Interviewer: A proline in a target loop marks this site, alongside helices dotted with alanines. The target is a GP-PDE domain-containing protein from Pleomorphomonadaceae: MLDLDEAGLDLYRAGHRTRLKWHMGRRVRADVPFTPSRTAEAMAFGASFEVDLNRHAGAGFAVLHDATLDRETDGHGPVIAAGPDALRRLKLRRPSGEITGEKVLLLDDLAALVRAGPVHPETLIQLDLKVGAEAIDAATVEAFANVLAGVAPHFILSGGDRAAVARLGRATAGLHLGFDPCNDGTVAAIEAGADLDAFVADALAALPEASLVYLDYRAVLAADRRGVDLIAAFHAAGRRIDAYTLDLDHRDADASLKRLIELEADQITTNEPDAVARRAVELGLAERN

The starting design is an 89-residue minibinder: GDDREIKELENDRQLFRLLERLKRFKRRKARLERKLKELKKDGKDDSDDDDGDDDDDDNETRAFRIEIHIQFLEYLIDRLEERIKEIRR

Co-folded model of the target and the binder:
């Protein structure tokens, strides 16, 4: 490994590893999401990182968050109406509106980069599907599986439509699946005394194929305040846990970071993994390897 | 002392491995740069340079992916060079 201080940004405490997941492929909060340069870097260092997928006019997917091109790129209109060649010519925008030199990636470009290597063996790329089953026909399923063939173990698929995720997962050998049982009301329900055994059981039943469960970090901490260790409950059922999304400007961020590491989250999702890793070490919460 | 001598031998072995990686990555980058230049010639020079990597992608897509791969190698080369400087200090 070239530089373990930056490699994956893994944190170690008491024999447990907590990875920092790069939300939207960002190392620092100011990064433009999904840039090819950060993606290549993440793969070299063995990062756990996340990108979003939207359908384009072909049978494949673009690495973009929005259903339209206008905010994120120098293009216009719906992603679903844009062809793959046209998408590859587009440039990404800064939040200021400034056009960058960074081009839009398609999923097949991302898979080709992983295939070409070198890619760090710990590299894990979350593909967060932004479309549902209505956008997933048989040709899409076939193209998805073909694109990821031979490299699928570097990827984990998630999305709001469980049926779409399960269908793509069944077609794609070696692909990991992730499930997020949380919604806008989850934290409040836990604080109000919701049955947490039922919460865990329902999450496990919702997508039994999932190897990782994503939890709002505030839900983890709300359960903890009730004396319930949600992470341990999912670990007992064989699931890894990603606690999302913790940034350092959040209320009580230092205490939240400390507690999530103590509770042995497997990943913490953040928009600023460099700063979070540095803060964890500064506070004596964990070591870098 | 013996400890100093052992440490120097360990550093020499590490430096050798890093220099070999650096050499390999520079060769890969140079090869990709040549391929990219060939793909960017006036569009009519799509010669029968078949290296067994025959897929359905057009030259524009191949060039796009090569550009990204060059960026990847540049980053790796930079990190190796920094590590080598640290060891030679």
């Amino acid at each position: 490994m070239l530089d373990l201080d930056e490699a994956g940004l893994d944190l170690y405490r008491a024999g447990h590893r907590t990875r920092l997941k790069w939300h939207m492929g960002r190392r620092v909060r100011a990064d433009v999401p999904f840039t090819p340069s950060r993606t290549a870097e993440a793969m070299a260092f063995g990062a756990s990182f996340e990108v979003d997928l939207n359908r384009h006019a072909g049978a494949g997917f673009a690495v973009l968050h929005d259903a339209t091109l206008d905010r994120e790129t120098d293009g216009h209109g719906p992603v679903i109406a844009a062809g793959p060649d046209a998408l590859r010519r587009l440039k990404l925008r800064r939040p200021s509106g400034e056009i960058t030199g960074e081009k839009v990636l398609l999923l097949d470009d991302l898979a080709a980069l992983v295939r070409a290597g070198p890619v760090h063996p710990e590299t894990l790329i979350q593909l967060d599907l932004k479309v549902g089953a209505e956008a997933i026909d048989a040709a899409t399923v076939e193209a998805f599986a073909n694109v990821l063939a031979g490299v699928a173990p570097h990827f984990i698929l998630s999305g709001g439509d469980r049926a779409a995720v399960a269908r793509l997962g069944r077609a794609t050998a070696g692909l990991h699946l992730g499930f997020d049982p949380c919604n806008d009301g989850t934290v409040a329900a836990i604080e109000a005394g919701a049955d947490l055994d039922a919460f865990v059981a329902d999450a496990l039943a919702a997508l039994p194929e999932a190897s990782l469960v994503y939890l709002d970090y505030r839900a983890v901490l709300a359960a903890d305040r009730r004396g319930v260790d949600l992470i341990a409950a999912f670990h007992a059922a064989g699931r890894r846990i990603d606690a999302y999304t913790l940034d350092l400007d959040h209320r009580d961020a230092d205490a939240s970071l400390k507690r999530l590491i103590e509770l042995e989250a497997d990943q913490i999702t953040t928009n600023e993994p460099d700063a979070v890793a540095r803060r964890a070490v500064e506070l004596g919460l964990a070591e870098r390897n | 002392g013996d400890d100093r001598e052992i440490k120097e031998l360990e550093n020499d072995r590490q430096l050798f491995r890093l220099l070999e990686r650096l050499k390999r990555f520079k060769r890969r980058k140079a090869r990709l740069e040549r391929k990219l230049k060939e793909l960017k010639k006036d569009g009519k020079d799509d010669s029968d340079d078949d290296d067994g990597d025959d897929d359905d992608d057009d030259n524009e897509t191949r060039a796009f992916r090569i550009e990204i791969h060059i960026q990847f190698l540049e980053y790796l080369i930079d990190r190796l060079e920094e590590r080598i400087k640290e060891i030679r200090r």

How should we read the comparisons?

Designer: Every structure and binding effect here is a model prediction, not an experimental finding. Each mutant edits the binder and is compared with the template, the best design so far.

Interviewer: What does p.Ile68Gln/p.Phe72His do?

Designer: It brings a large predicted loss. In the template's second helix, Ile68 touches target Pro36 and Leu113, while Phe72 covers target Ala40, Ala44 and Pro118. The mutant has no reliable placement, plausibly because polar groups suit this greasy surface poorly.

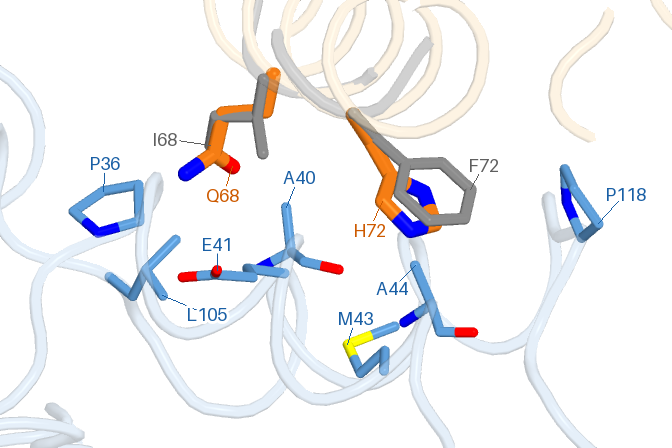
Edits p.Ile68Gln/p.Phe72His overlaid on the template pose near target Pro36, Ala40 and Pro118, with old side chains gray, new ones orange and target residues blue. Throughout, dashed lines are the polar contacts of just the one model drawn; the discussion ignores those that don't recur across predictions.

Interviewer: And p.Glu60Gln/p.Leu76Met?

Designer: That scores below the template, with an uncertain pose. Glutamine gives up Glu60's salt bridge to target Arg89, and flexible methionine replaces a leucine resting on target Leu2, Ala44 and Pro118. Either could be responsible.

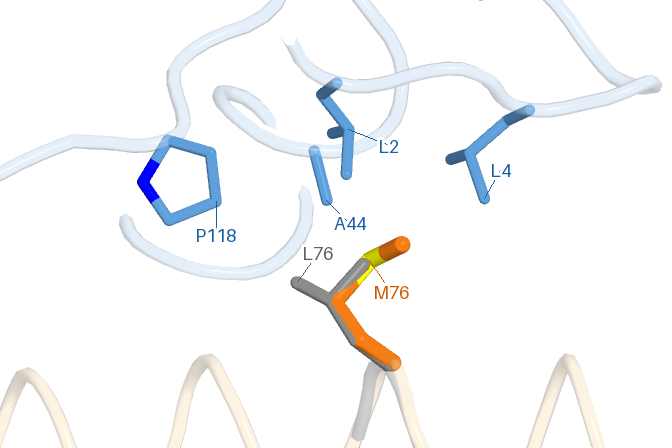
Edit p.Leu76Met beside target Leu2, Ala44 and Pro118.

Interviewer: What about p.Asn11Asp/p.Ile68Leu?

Designer: It is expected to enhance affinity greatly, and becomes the template. Position 11 makes no lasting contact either way, and Leu68 keeps isoleucine's partners, target Pro36 and Leu113. Binder Phe64 now reaches that proline too, and binder Gln14 hydrogen-bonds to target Asp5. Leucine's helix preference may help, but neither edit is isolated.

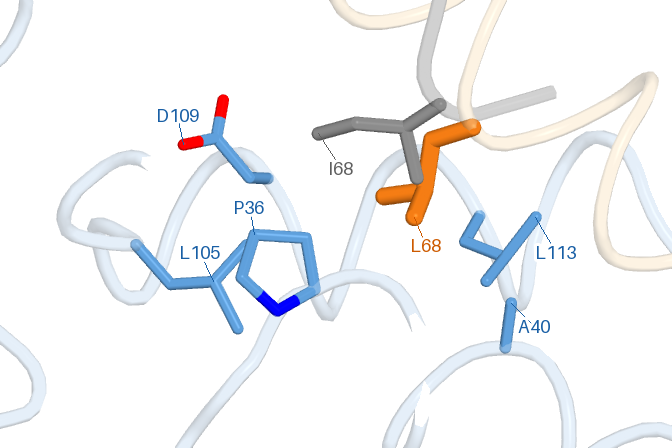
Edit p.Ile68Leu beside target Pro36 and Leu113.

Interviewer: How does p.Gln14Lys/p.Phe64Leu fare?

Designer: It is much less likely to bind, by the model, and finds no dependable pose. It replaces both that hydrogen-bonding glutamine and the ring lying across target Pro36, Lys103, Leu105 and Asp109. Leucine may be too small to span them.

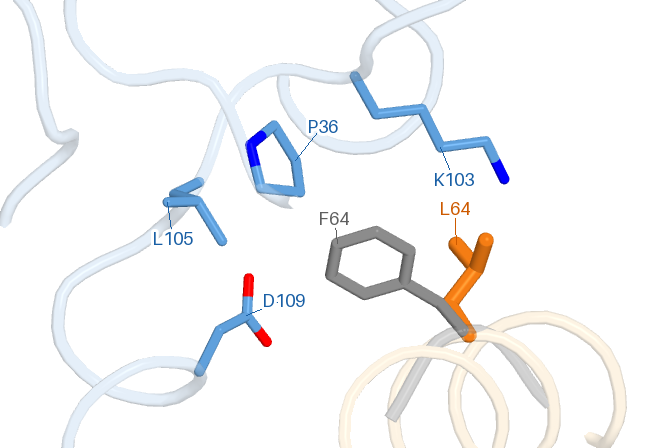
Edit p.Phe64Leu overlaid on the template pose near target Pro36, Lys103 and Leu105.

Interviewer: And p.Arg65Phe/p.Phe72Leu/p.Arg79Leu?

Designer: The combination is predicted to be severely damaging. Position 65 loses its salt bridge to target Asp109, and position 79 its hydrogen bonds to the backbone of target Glu6 and Phe45. The binder shifts, taking residue 72 from target Met43, Ala44 and Pro118 toward Pro36.

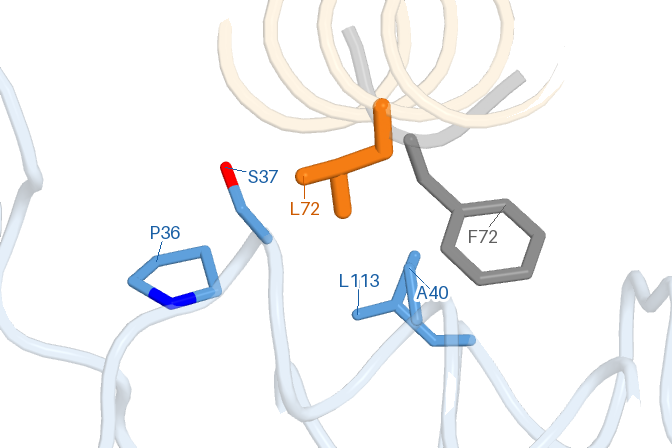
Edit p.Phe72Leu near target Pro36, Ala40 and Leu113, with the old binder laid onto the new pose.

Interviewer: What happens with p.Phe72Leu/p.Arg89Gln?

Designer: A predicted gain, so both edits carry forward. Leu72 nestles among target Ala40, Met43, Ala44, Leu113 and Gly117, and binder Leu76 picks up target Pro118. Binder position 89 has no persistent partner before or after. Leucine evidently can fit here, which suggests the previous loss involved the arginine edits.

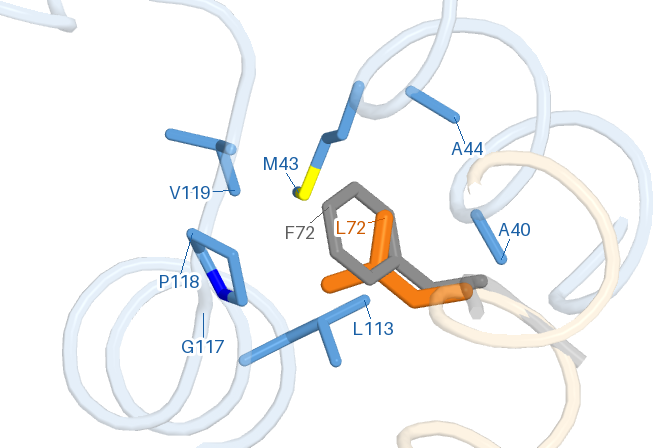
Edit p.Phe72Leu among target Ala40, Met43, Ala44 and Leu113.

Interviewer: And p.Arg65Trp/p.Gln71Glu?

Designer: It scores far below the template, without a trustworthy pose. Arg65 pairs with target Asp109 and leans on target Ala112, while Gln71 touches target Ser37. Tryptophan may be too bulky, or the added negative charge unwelcome.

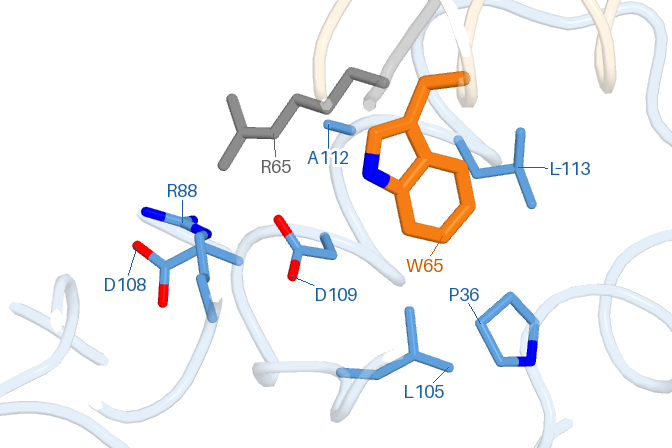
Edit p.Arg65Trp near target Arg88, Asp109 and Ala112.

Interviewer: What of p.Arg28Gln/p.Tyr75Phe?

Designer: It is predicted to be tolerated, leaving the template in place. In the first helix, Gln28 gives up arginine's hydrogen bonds to the backbone of target Ala116 and Gly117. Phe75 loses target Ala44 but still covers Ala40 and Glu41. Those bonds and the tyrosine hydroxyl appear dispensable.

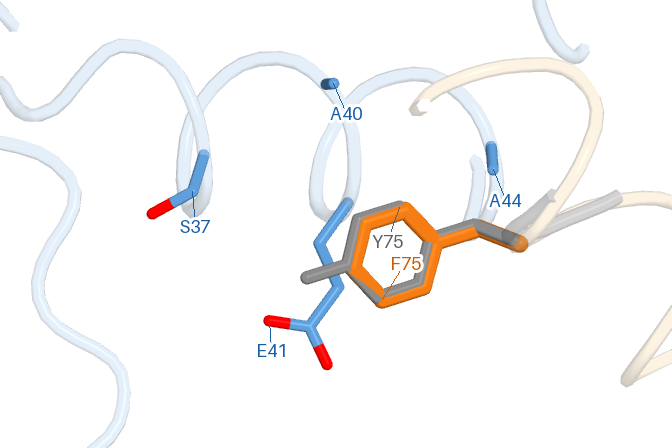
Edit p.Tyr75Phe beside target Ala40, Glu41 and Ala44.

Interviewer: And p.Leu73His/p.Tyr75Glu/p.Arg79Leu?

Designer: That is expected to reduce affinity. Position 73 only grazes the target with either side chain, and Leu79 retains arginine's contact with target Leu4 and Phe45. Glu75 replaces a ring with a negative charge beside target Glu41, making repulsion a reasonable suspect.

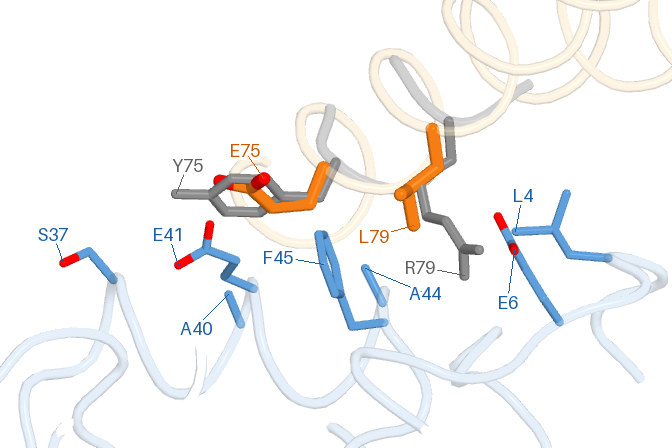
Edits p.Tyr75Glu/p.Arg79Leu near target Leu4, Glu41 and Phe45.

Interviewer: How about p.Phe64Leu/p.Leu76Phe?

Designer: The predicted loss is large. Leu64 slips away from target Pro36 and Leu105, while Phe76 extends its reach to target Leu4, Val119 and His120. Both mutants carrying Leu64 do badly, hinting that the ring matters there, although crowding at 76 could contribute.

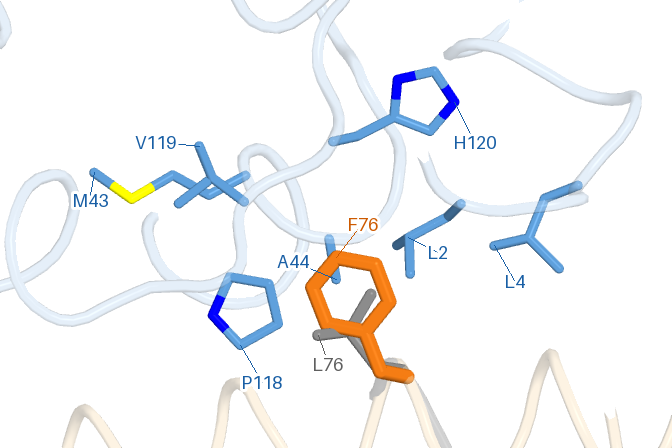
Edit p.Leu76Phe among target Leu2, Ala44, Pro118 and His120.

Interviewer: And p.Arg21Gln/p.Phe25Tyr?

Designer: It scores level with the template, which stays. Gln21 drops arginine's hydrogen bonds to the backbone of target Met1 and Leu2, perhaps cheaply because chain ends tend to be mobile. Tyr25 preserves phenylalanine's packing against target Leu2 and Pro118.

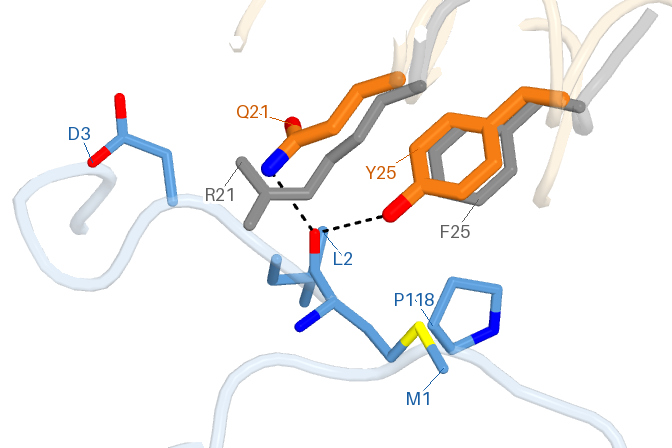
Edits p.Arg21Gln/p.Phe25Tyr near target Met1, Leu2 and Pro118.

Interviewer: What does p.Leu68Arg/p.Gln71His do?

Designer: The model makes it far less likely to bind and cannot place it reliably. Histidine replaces the glutamine on target Ser37, and arginine the leucine on target Pro36 and Leu113. Burying that charge is probably costly, echoing the mutant with glutamine at 68.

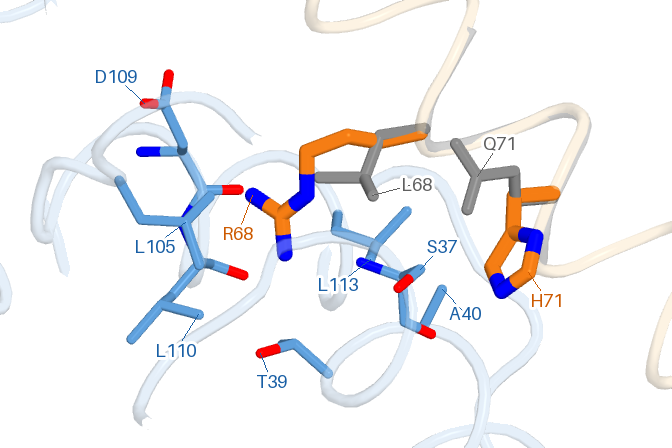
Edits p.Leu68Arg/p.Gln71His overlaid on the template pose near target Ser37 and Leu113.

Interviewer: And p.Arg21Met/p.Leu76Ala/p.Glu86Lys?

Designer: This is predicted to be advantageous and becomes the template. Met21 merely brushes the start of the target chain, and position 86 has no stable contact either way. Ala76 keeps target Leu2 but releases Ala44 and Pro118. Binder Leu72 and Leu73 take up that proline, and binder Arg83 reaches target Leu4. A smaller residue may let the helix settle, consistent with the losses involving methionine and phenylalanine at 76, but the credit cannot be divided.

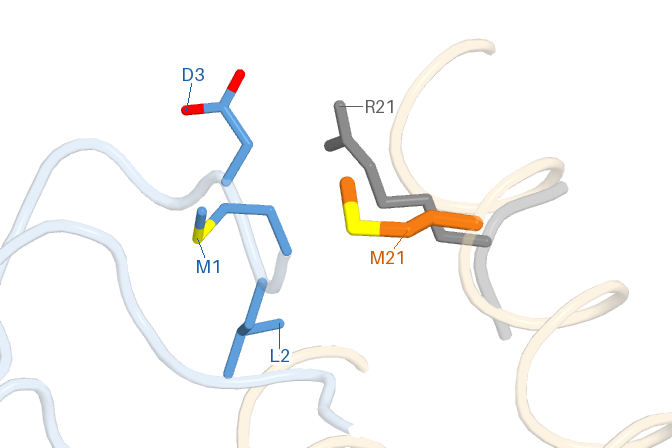
Edit p.Arg21Met near target Met1, Leu2 and Asp3.

Interviewer: What about p.Phe25Tyr/p.Arg65Phe/p.Tyr75Phe?

Designer: Predicted affinity is essentially unchanged, so the template stands. Tyr25 trades packing on target Leu2 for a backbone hydrogen bond to target Met1, and Phe75 keeps tyrosine's contacts. Phe65 loses the bridge to target Asp109, but removes a positive charge near target Arg88 and rests on target Ala112 and Leu113. These effects may cancel, helped by new salt bridges elsewhere.

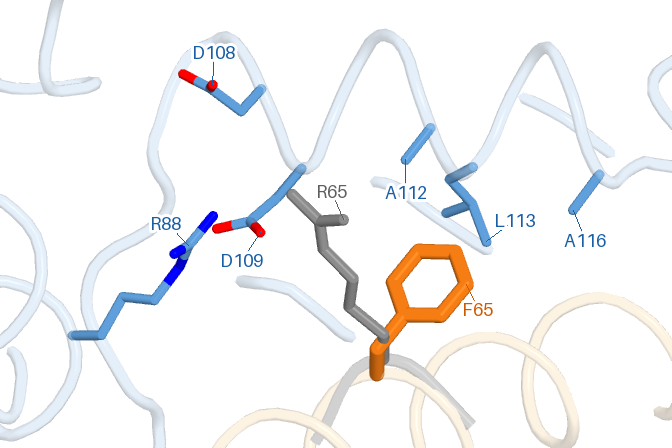
Edit p.Arg65Phe near target Arg88, Asp109, Ala112 and Leu113.

Interviewer: And p.Arg28Tyr/p.Tyr75Ala/p.Arg83Trp?

Designer: It scores far below the template, in a different pose. Tyr28 touches target Ala116 without arginine's hydrogen bond. Ala75 leaves target Ala40 and Glu41 for a backbone hydrogen bond to Ser37, while Trp83 moves from target Leu4 onto Leu2, Ala7, Glu41 and Phe45. Removing one ring and adding another may reposition the helix.

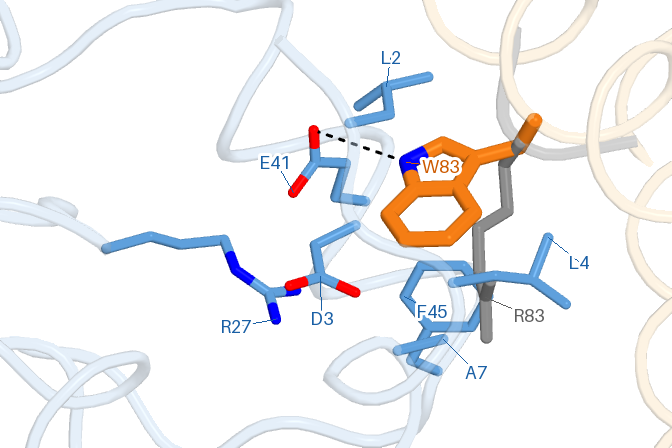
Edit p.Arg83Trp near target Leu2, Glu41 and Phe45, with the old binder laid onto the new pose.

Interviewer: Which design comes out best?

Designer: The one carrying p.Asn11Asp/p.Arg21Met/p.Ile68Leu/p.Phe72Leu/p.Leu76Ala/p.Glu86Lys/p.Arg89Gln. It scores far above the start, with a confidently modelled interface: GDDREIKELEDDRQLFRLLEMLKRFKRRKARLERKLKELKKDGKDDSDDDDGDDDDDDNETRAFRIELHIQLLEYAIDRLEERIKKIRQ

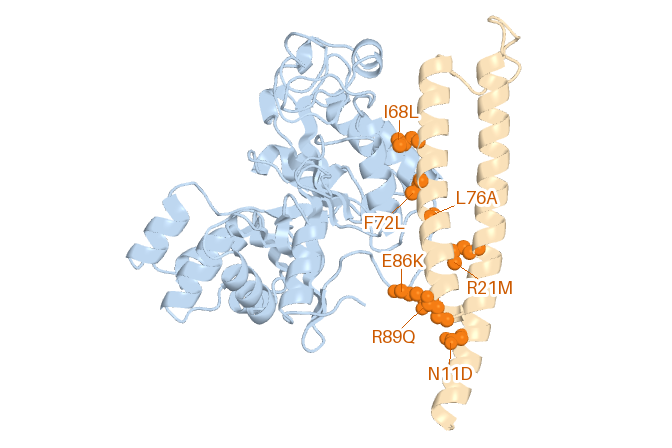
The final complex, with the target pale blue, the binder pale orange and side chains differing from the start as orange spheres.

Interviewer: So what does this target want?

Designer: The predictions favor a hydrophobic stripe along the binder's second helix: Phe64 across target Pro36 and Leu105, Leu68 against target Pro36 and Leu113, Leu72 between target Ala44 and Pro118, and small Ala76 beside target Leu2. An aromatic ring suits position 75, over target Ala40 and Glu41. Arg79, bonding to the target backbone around Phe45, seems worth keeping, while positions 21, 25, 28 and 65 allow some variation.

With the caution that edits always come in groups, the predictions disfavor polar or charged residues in the stripe, a smaller side chain at 64, more bulk at 76, an acid facing target Glu41, and tryptophan at 65 or 83.